# Side-chain swaps in a minibinder against ribonuclease VapC

The target was a bacterial ribonuclease, VapC.

Target sequence: MPLFDTDVLIDILRGKAGAKEAVLKYSGMENLISVITYGEILFGMREHEDEKTLMFLNAFKTVGVEKETAEIALDIKRRSKGHSLELYDCLIAAIAIKRNIPLITRNKKHYPDKRVRVITPEY

Starting minibinder sequence: MKSIFDKVSERFDLTDADLFALNVYLNLKAGRSLEEVVKVARPSNVSEEEFEKKYRKIAEYIKELLQ

Nothing was measured in the laboratory: every structure and outcome described here was computed.

## Round 1: N27I

What N27I did, in essence, was reduce predicted binding relative to the starting design, which served as the reference. N27, on the binder's second helix, had only grazed target N58 and A59. With isoleucine in its place, the binder could not be positioned reliably. Isoleucine is branched close to the backbone and has no side-chain hydrogen-bonding groups, which may suit this margin of the interface poorly. The swap was discarded.

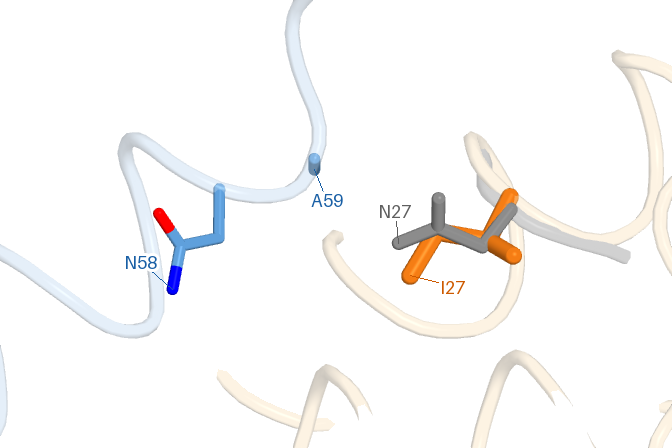
Binder swap N27I beside target N58 and A59, with the old side chain in gray, the new one in orange and target residues in blue. Only one of the repeated predictions is pictured each time, with dashes for its possible hydrogen bonds; the text counts only contacts that most of the models share.

## Round 2: N23T+A30I

With N23T+A30I introduced, the predicted affinity of the binder for the target fell. N23, also on the second helix, had hydrogen-bonded to the backbone of target M55 and rested against M55 and A59, whereas binder A30 had merely brushed target M29. The variant gave no dependable complex. The shorter threonine may have been unable to reach the backbone, although the added bulk at position 30 could also have contributed. Neither swap was kept.

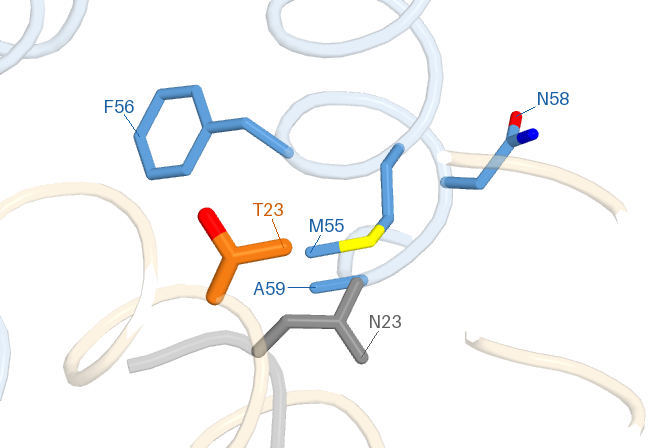
Binder swap N23T with target M55, F56, N58 and A59.

## Round 3: N23M+K63E

In the presence of N23M+K63E, modelled binding appeared diminished, and the pair was dropped. Methionine could offer a nonpolar surface to target M55 and A59, but lacked the amide that had bonded to the M55 backbone. K63, on the binder's fourth helix, had no lasting contact with the target. Position 23 was thus the likelier cause, but the binder's placement was uncertain and the charge reversal was not tested alone.

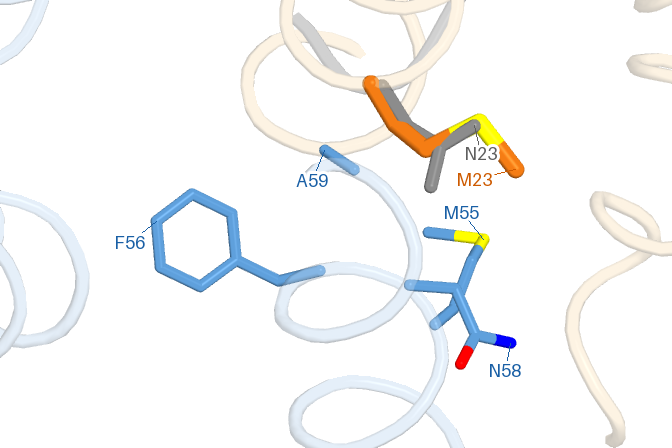
Binder swap N23M near target M55, F56, N58 and A59.

## Round 4: N23Q+K29F

Swapping in N23Q+K29F left a much weaker predicted binder, which was not retained. Glutamine preserved the amide of binder N23 but carried it one carbon farther out. Phenylalanine removed the amine of binder K29, on the second helix, which had hydrogen-bonded to target S27; K29 had engaged both the side chain and the backbone of that residue. No reliable arrangement emerged, and disruption of either polar attachment could have been responsible.

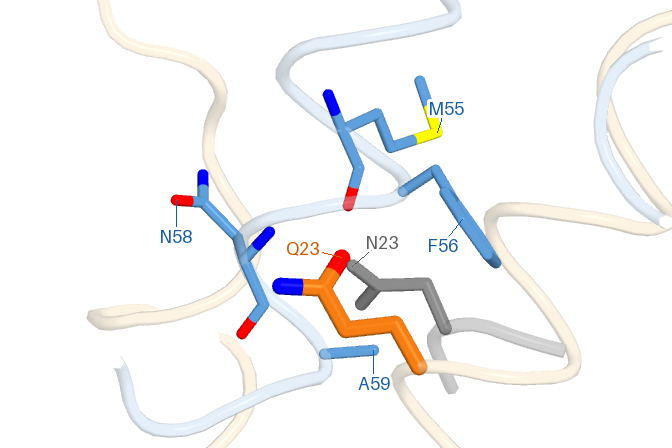
Binder swap N23Q alongside target M55, F56, N58 and A59.

## Round 5: D18R

In comparison to the reference, the binder carrying D18R showed a large loss of predicted affinity. D18, early in the binder's second helix, had made only glancing contact with target K20. Arginine replaced a negative charge with a positive one beside that lysine, so repulsion plausibly explained why the variant found no well-defined position. Aspartate was retained.

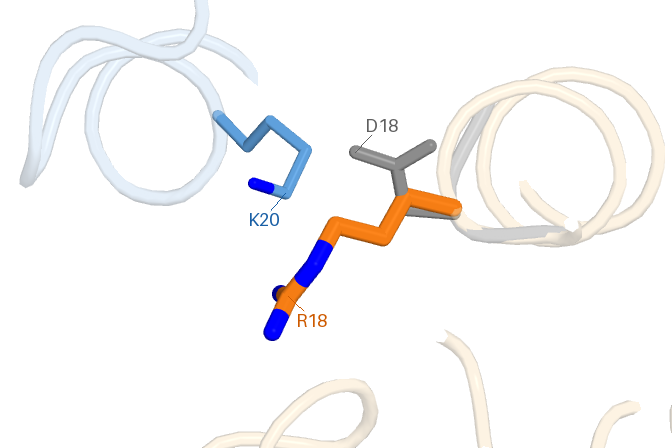
Binder swap D18R near target K20, with the variant laid onto the earlier design's pose.

## Round 6: L26A

The effect of L26A was to reduce predicted binding sharply. L26, on the binder's second helix, had lain against target V23 and F60. Alanine favors helices, but its methyl group covers little of the space that leucine fills. The complex became uncertain, suggesting that this hydrophobic patch needed a substantial nonpolar partner, and the reference stood.

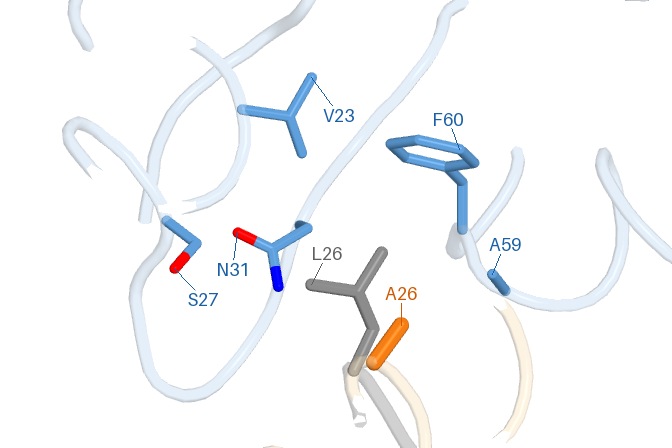
Binder swap L26A, overlaid on the earlier design's pose, with target V23, S27, N31, A59 and F60.

## Round 7: F5D+N23F

Once F5D+N23F was introduced, computed affinity fell, and the pair was set aside. F5, on the binder's first helix, had leaned on target K20 and L24. Aspartate might complement the lysine's charge, but could not replace a ring against the leucine. At binder position 23, a bulky ring displaced the amide that had bonded to target M55. Without a trustworthy complex, the two effects could not be separated.

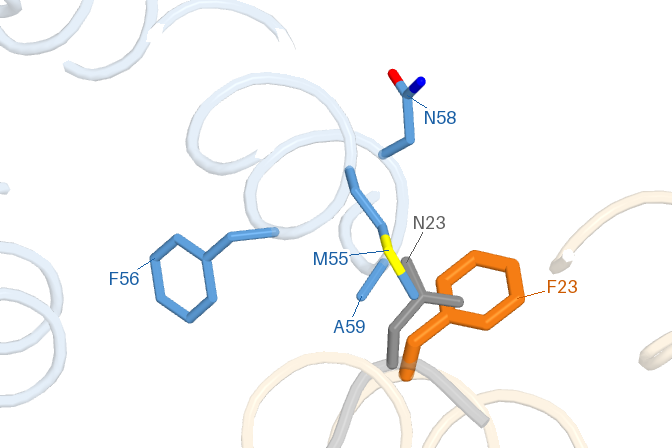
Binder swap N23F facing target M55, F56, N58 and A59.

## Round 8: L22I+V37I

In the presence of L22I+V37I, predicted binding appeared enhanced, and this variant became the reference. L22, on the binder's second helix, had nestled among target I12, K20, L24 and F56. Isoleucine kept these contacts except that with L24. Position 37, on the third helix, had no persistent target contact before or after.

Elsewhere, binder F5, D16 and D18 settled against target E21, K52 and K20, respectively. Binder N23 lost its packing against target M55, binder L26 left target V23, and binder S44 gave up a hydrogen bond to target E51. The binder may have shifted into a better fit, but neither swap could be credited alone.

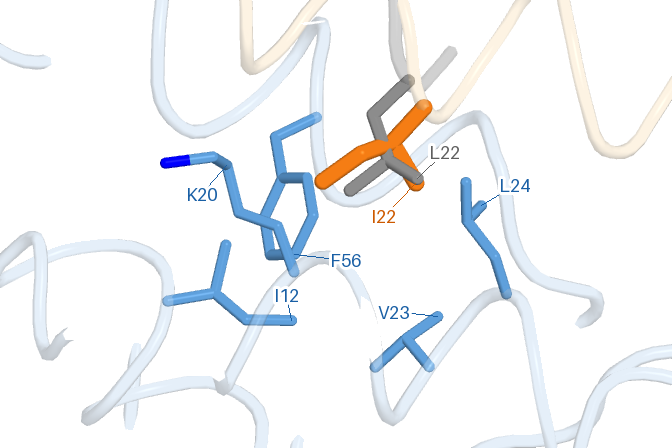
Binder swap L22I among target I12, K20, V23, L24 and F56.

## Round 9: D18E

Swapping in D18E produced a much stronger predicted binder, which was adopted as the reference. By this stage, binder D18 already lay against target K20 and formed a salt bridge with it, and glutamate did the same. The gain therefore involved no new kind of contact at this position. The additional methylene may have allowed the carboxylate to meet the lysine with less strain.

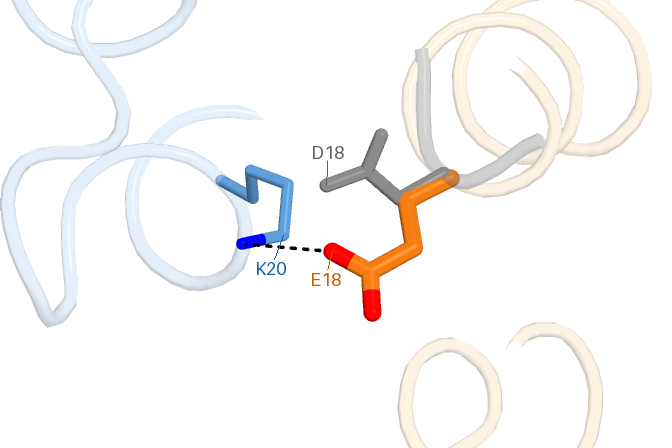
Binder swap D18E next to target K20.

## Round 10: K54F

Compared with the reference, the binder carrying K54F showed a marked loss of predicted affinity. K54, on the binder's fourth helix, had formed a salt bridge with target E51. Phenylalanine removed that charge pairing and put a nonpolar ring near an acidic side chain, which probably accounted for the poorly defined complex. Lysine was kept.

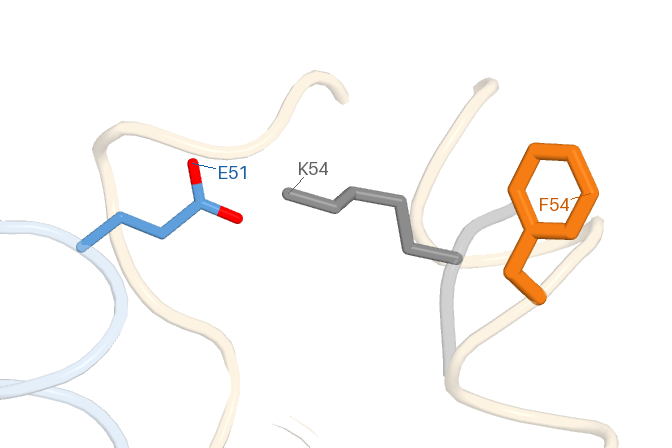
Binder swap K54F near target E51, shown on the earlier design's pose.

## Round 11: R56M

What R56M did was reduce predicted binding greatly, so it was not carried forward. Neither arginine nor methionine at this position on the binder's fourth helix stayed in touch with the target. Binder F5 lost contact with target E21, and binder L26 with target N31. Binder E50 also moved away from the like-charged target E51, which should have been helpful. These changes did not readily explain so large a decline.

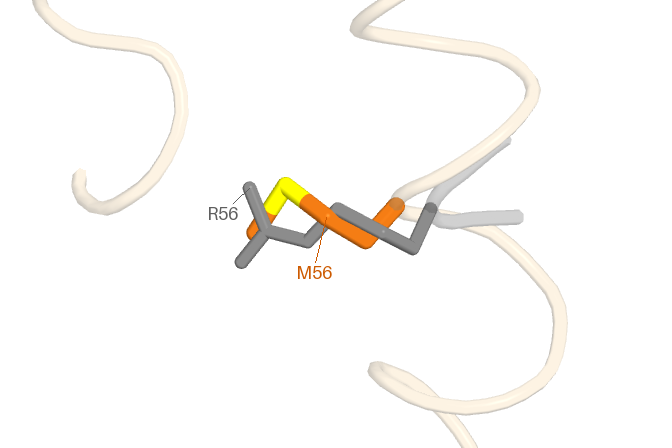
Binder swap R56M, with no target residue close enough to be drawn.

## Round 12: E18Q

With E18Q introduced, predicted affinity fell steeply, and the swap was discarded. Binder E18 had both packed against target K20 and paired with its charge. Glutamine has almost the same size and shape but is neutral, and this variant could not be placed with confidence. The comparison suggested that the benefit of glutamate depended on its charge as well as its reach.

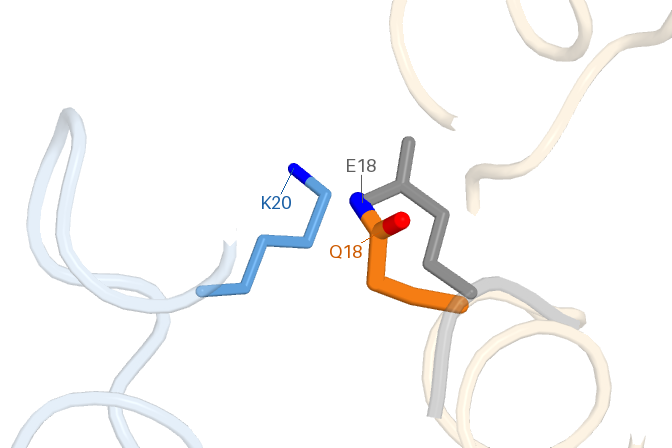
Binder swap E18Q beside target K20.

## Round 13: E18K

In the presence of E18K, modelled binding appeared greatly diminished. The swap replaced the acidic partner of target K20 with another lysine, and the binder's position again became uncertain. Together with the arginine and glutamine variants, this indicated that binder position 18 needed a negative charge. Glutamate remained in the reference.

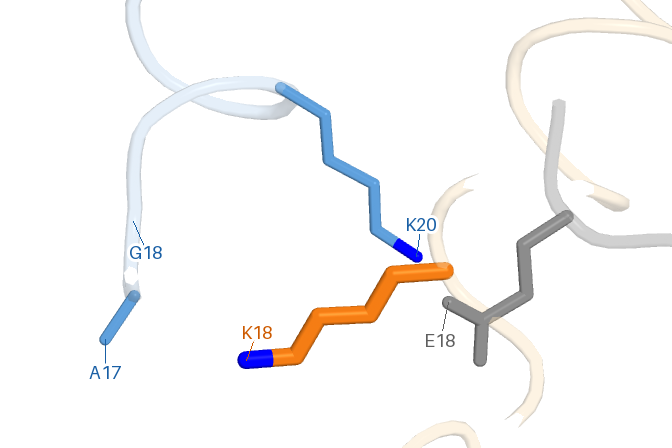
Binder swap E18K with target A17, G18 and K20.

## Round 14: L14D

Swapping in L14D yielded a stronger predicted binder, which became the reference. Position 14, in the loop preceding the binder's second helix, had no sustained target contact as either residue. Binder E18 lost its packing against target K20, though not its salt bridge, and binder L19 left target L13. Binder E50 drew away from target E51, possibly easing repulsion, although the same change had accompanied a decline in round 11. The contacts therefore left the gain unexplained.

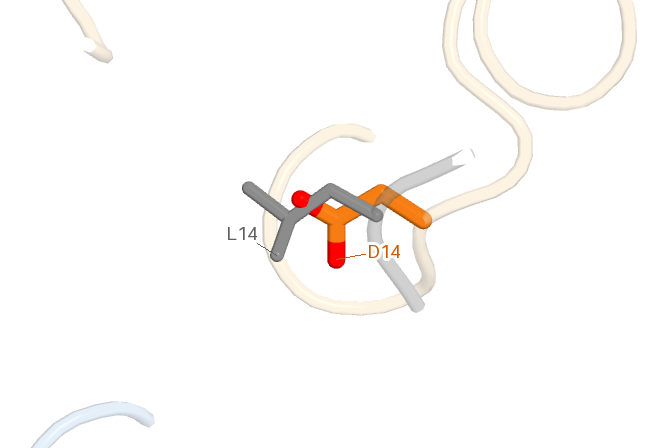
Binder swap L14D, too far from the target for any target residue to be drawn.

## Round 15: N27L

Relative to the reference, the binder carrying N27L showed a large loss of predicted affinity and was dropped. Leucine, like the asparagine before it, only skimmed target A59. However, binder L19, I22 and Y25 lost their packing against target F56, I12 and L24, respectively. Binder S3 gained a hydrogen bond to target E21 and binder E18 regained its packing against target K20, while binder D6 came near the like-charged E21.

As with isoleucine in round 1, a nonpolar residue at position 27 seemed to disturb the seating of the binder, here at the expense of hydrophobic contacts along its second helix.

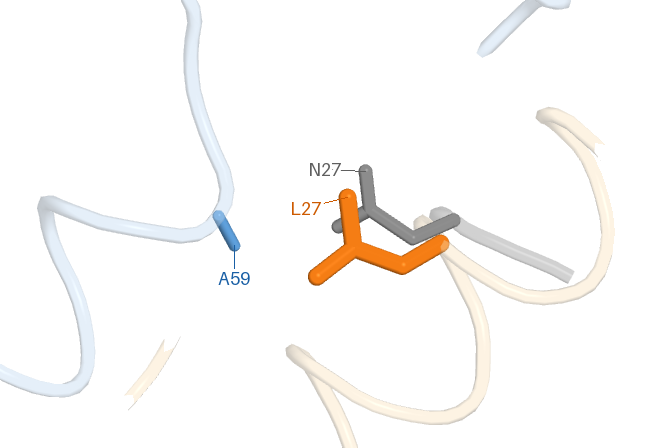
Binder swap N27L beside target A59.

## Round 16: N23T+Y25I

The net effect of N23T+Y25I was to reduce predicted binding. Binder T23 still touched target A59 but lacked the asparagine's hydrogen bond to the backbone of target M55. On the same helix, binder I25 preserved the tyrosine's contact with target L24, which binder L26 now also reached. The missing hydrogen bond was the most evident cost, although the loss of the aromatic ring might have mattered too. The reference was unchanged.

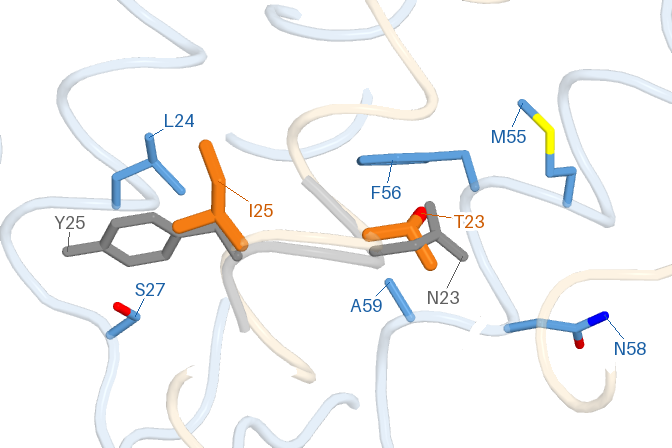
Binder swaps N23T+Y25I with target L24, S27, M55, F56, N58 and A59.

## Round 17: N23T+L26Q

With N23T+L26Q introduced, computed affinity fell sharply, and no reliable complex remained. Binder N23 again lost its amide, while binder L26, which had been resting on target N31 and F60, became polar. Glutamine would be a poor partner for the ring of F60, consistent with the need for nonpolar bulk suggested by L26A, but its effect was not isolated. Both swaps were discarded.

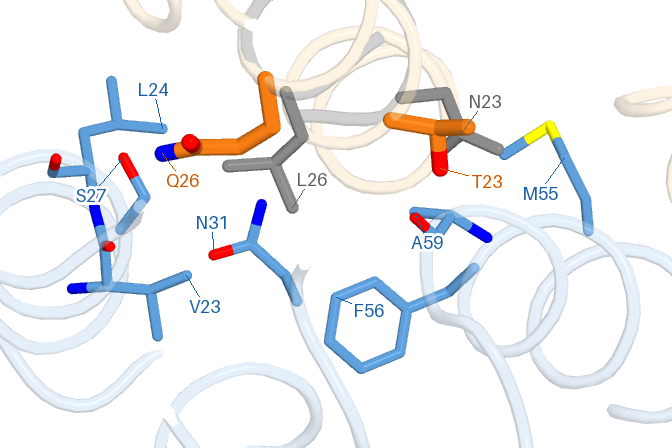
Binder swaps N23T+L26Q, laid onto the earlier design's pose, with target V23, L24, S27, N31, M55, F56 and A59.

## Round 18: R56M

In the presence of R56M, predicted binding appeared enhanced, and the swap was kept. Binder position 56 again made no lasting target contact. Binder E18 recovered its packing against target K20, while binder L19 lost contact with target K52. The same swap had been strongly unfavorable in round 11, when the reference differed only in lacking L14D. Its effect may have depended on that background or reflected variability in the predictions; the contacts did not settle the question.

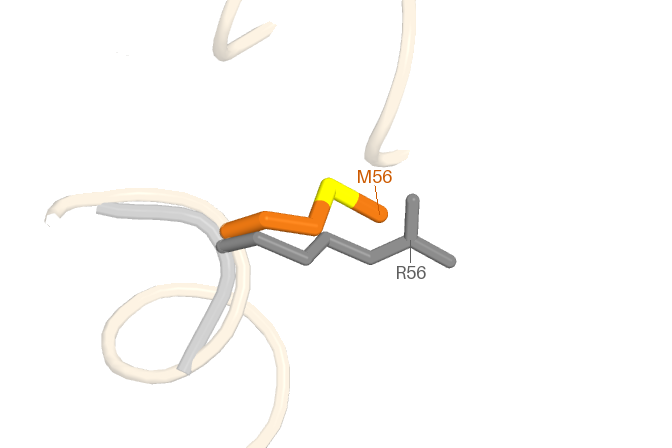
Binder swap R56M, with no target residue near enough to appear.

## The resulting design and the preferences of VapC

The best design overall carried L14D+E18 in its first loop and second helix together with three further changes, the full set of swaps being L14D+D18E+L22I+V37I+R56M. It was predicted to bind far better than the starting design, with a confidently modelled interface.

Final sequence: MKSIFDKVSERFDDTDAELFAINVYLNLKAGRSLEEIVKVARPSNVSEEEFEKKYMKIAEYIKELLQ

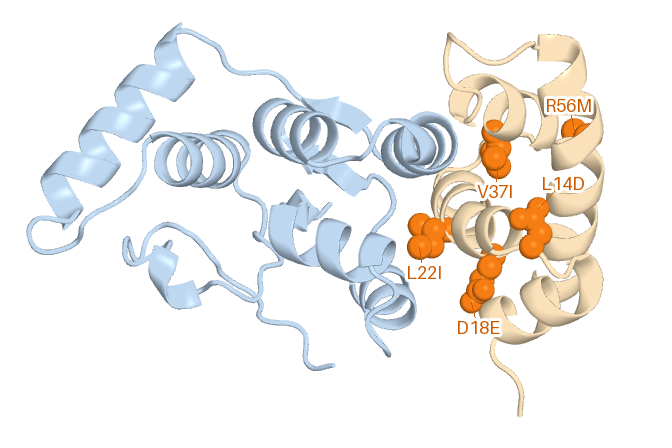
The final complex, with the target in pale blue, the binder in pale orange and side chains that differ from the start as orange spheres.

The binder's second helix carried much of the interface. The predictions favored an acid at binder position 18, preferably glutamate, opposite target K20. They also favored substantial nonpolar side chains at binder positions 22 and 26, with isoleucine against target I12, K20 and F56, and leucine against target N31 and F60. Binder F5, L19 and Y25 extended this packing over target L24 and F56, and binder F20, P43, F51 and Y55 surrounded target M55, although none of these supporting residues was varied alone.

Among polar positions, the predictions favored asparagine at binder positions 23 and 27, which in the final complex hydrogen-bonded to the backbone of target M55 and A59, respectively. They also supported retaining binder K29 opposite target S27. The evidence for positions 23 and 29 came only from paired swaps. Lysine was preferred to phenylalanine at binder position 54, although its earlier salt bridge to target E51 was not among the final contacts.

The changes to avoid, according to the predictions, were a neutral or positive residue at binder position 18, a small or probably a polar one at 26, a nonpolar one at 27, and replacement of the asparagine at 23. The retained swaps at binder positions 14, 37 and 56 made no steady contact with the target and offered no general rule for recognizing VapC.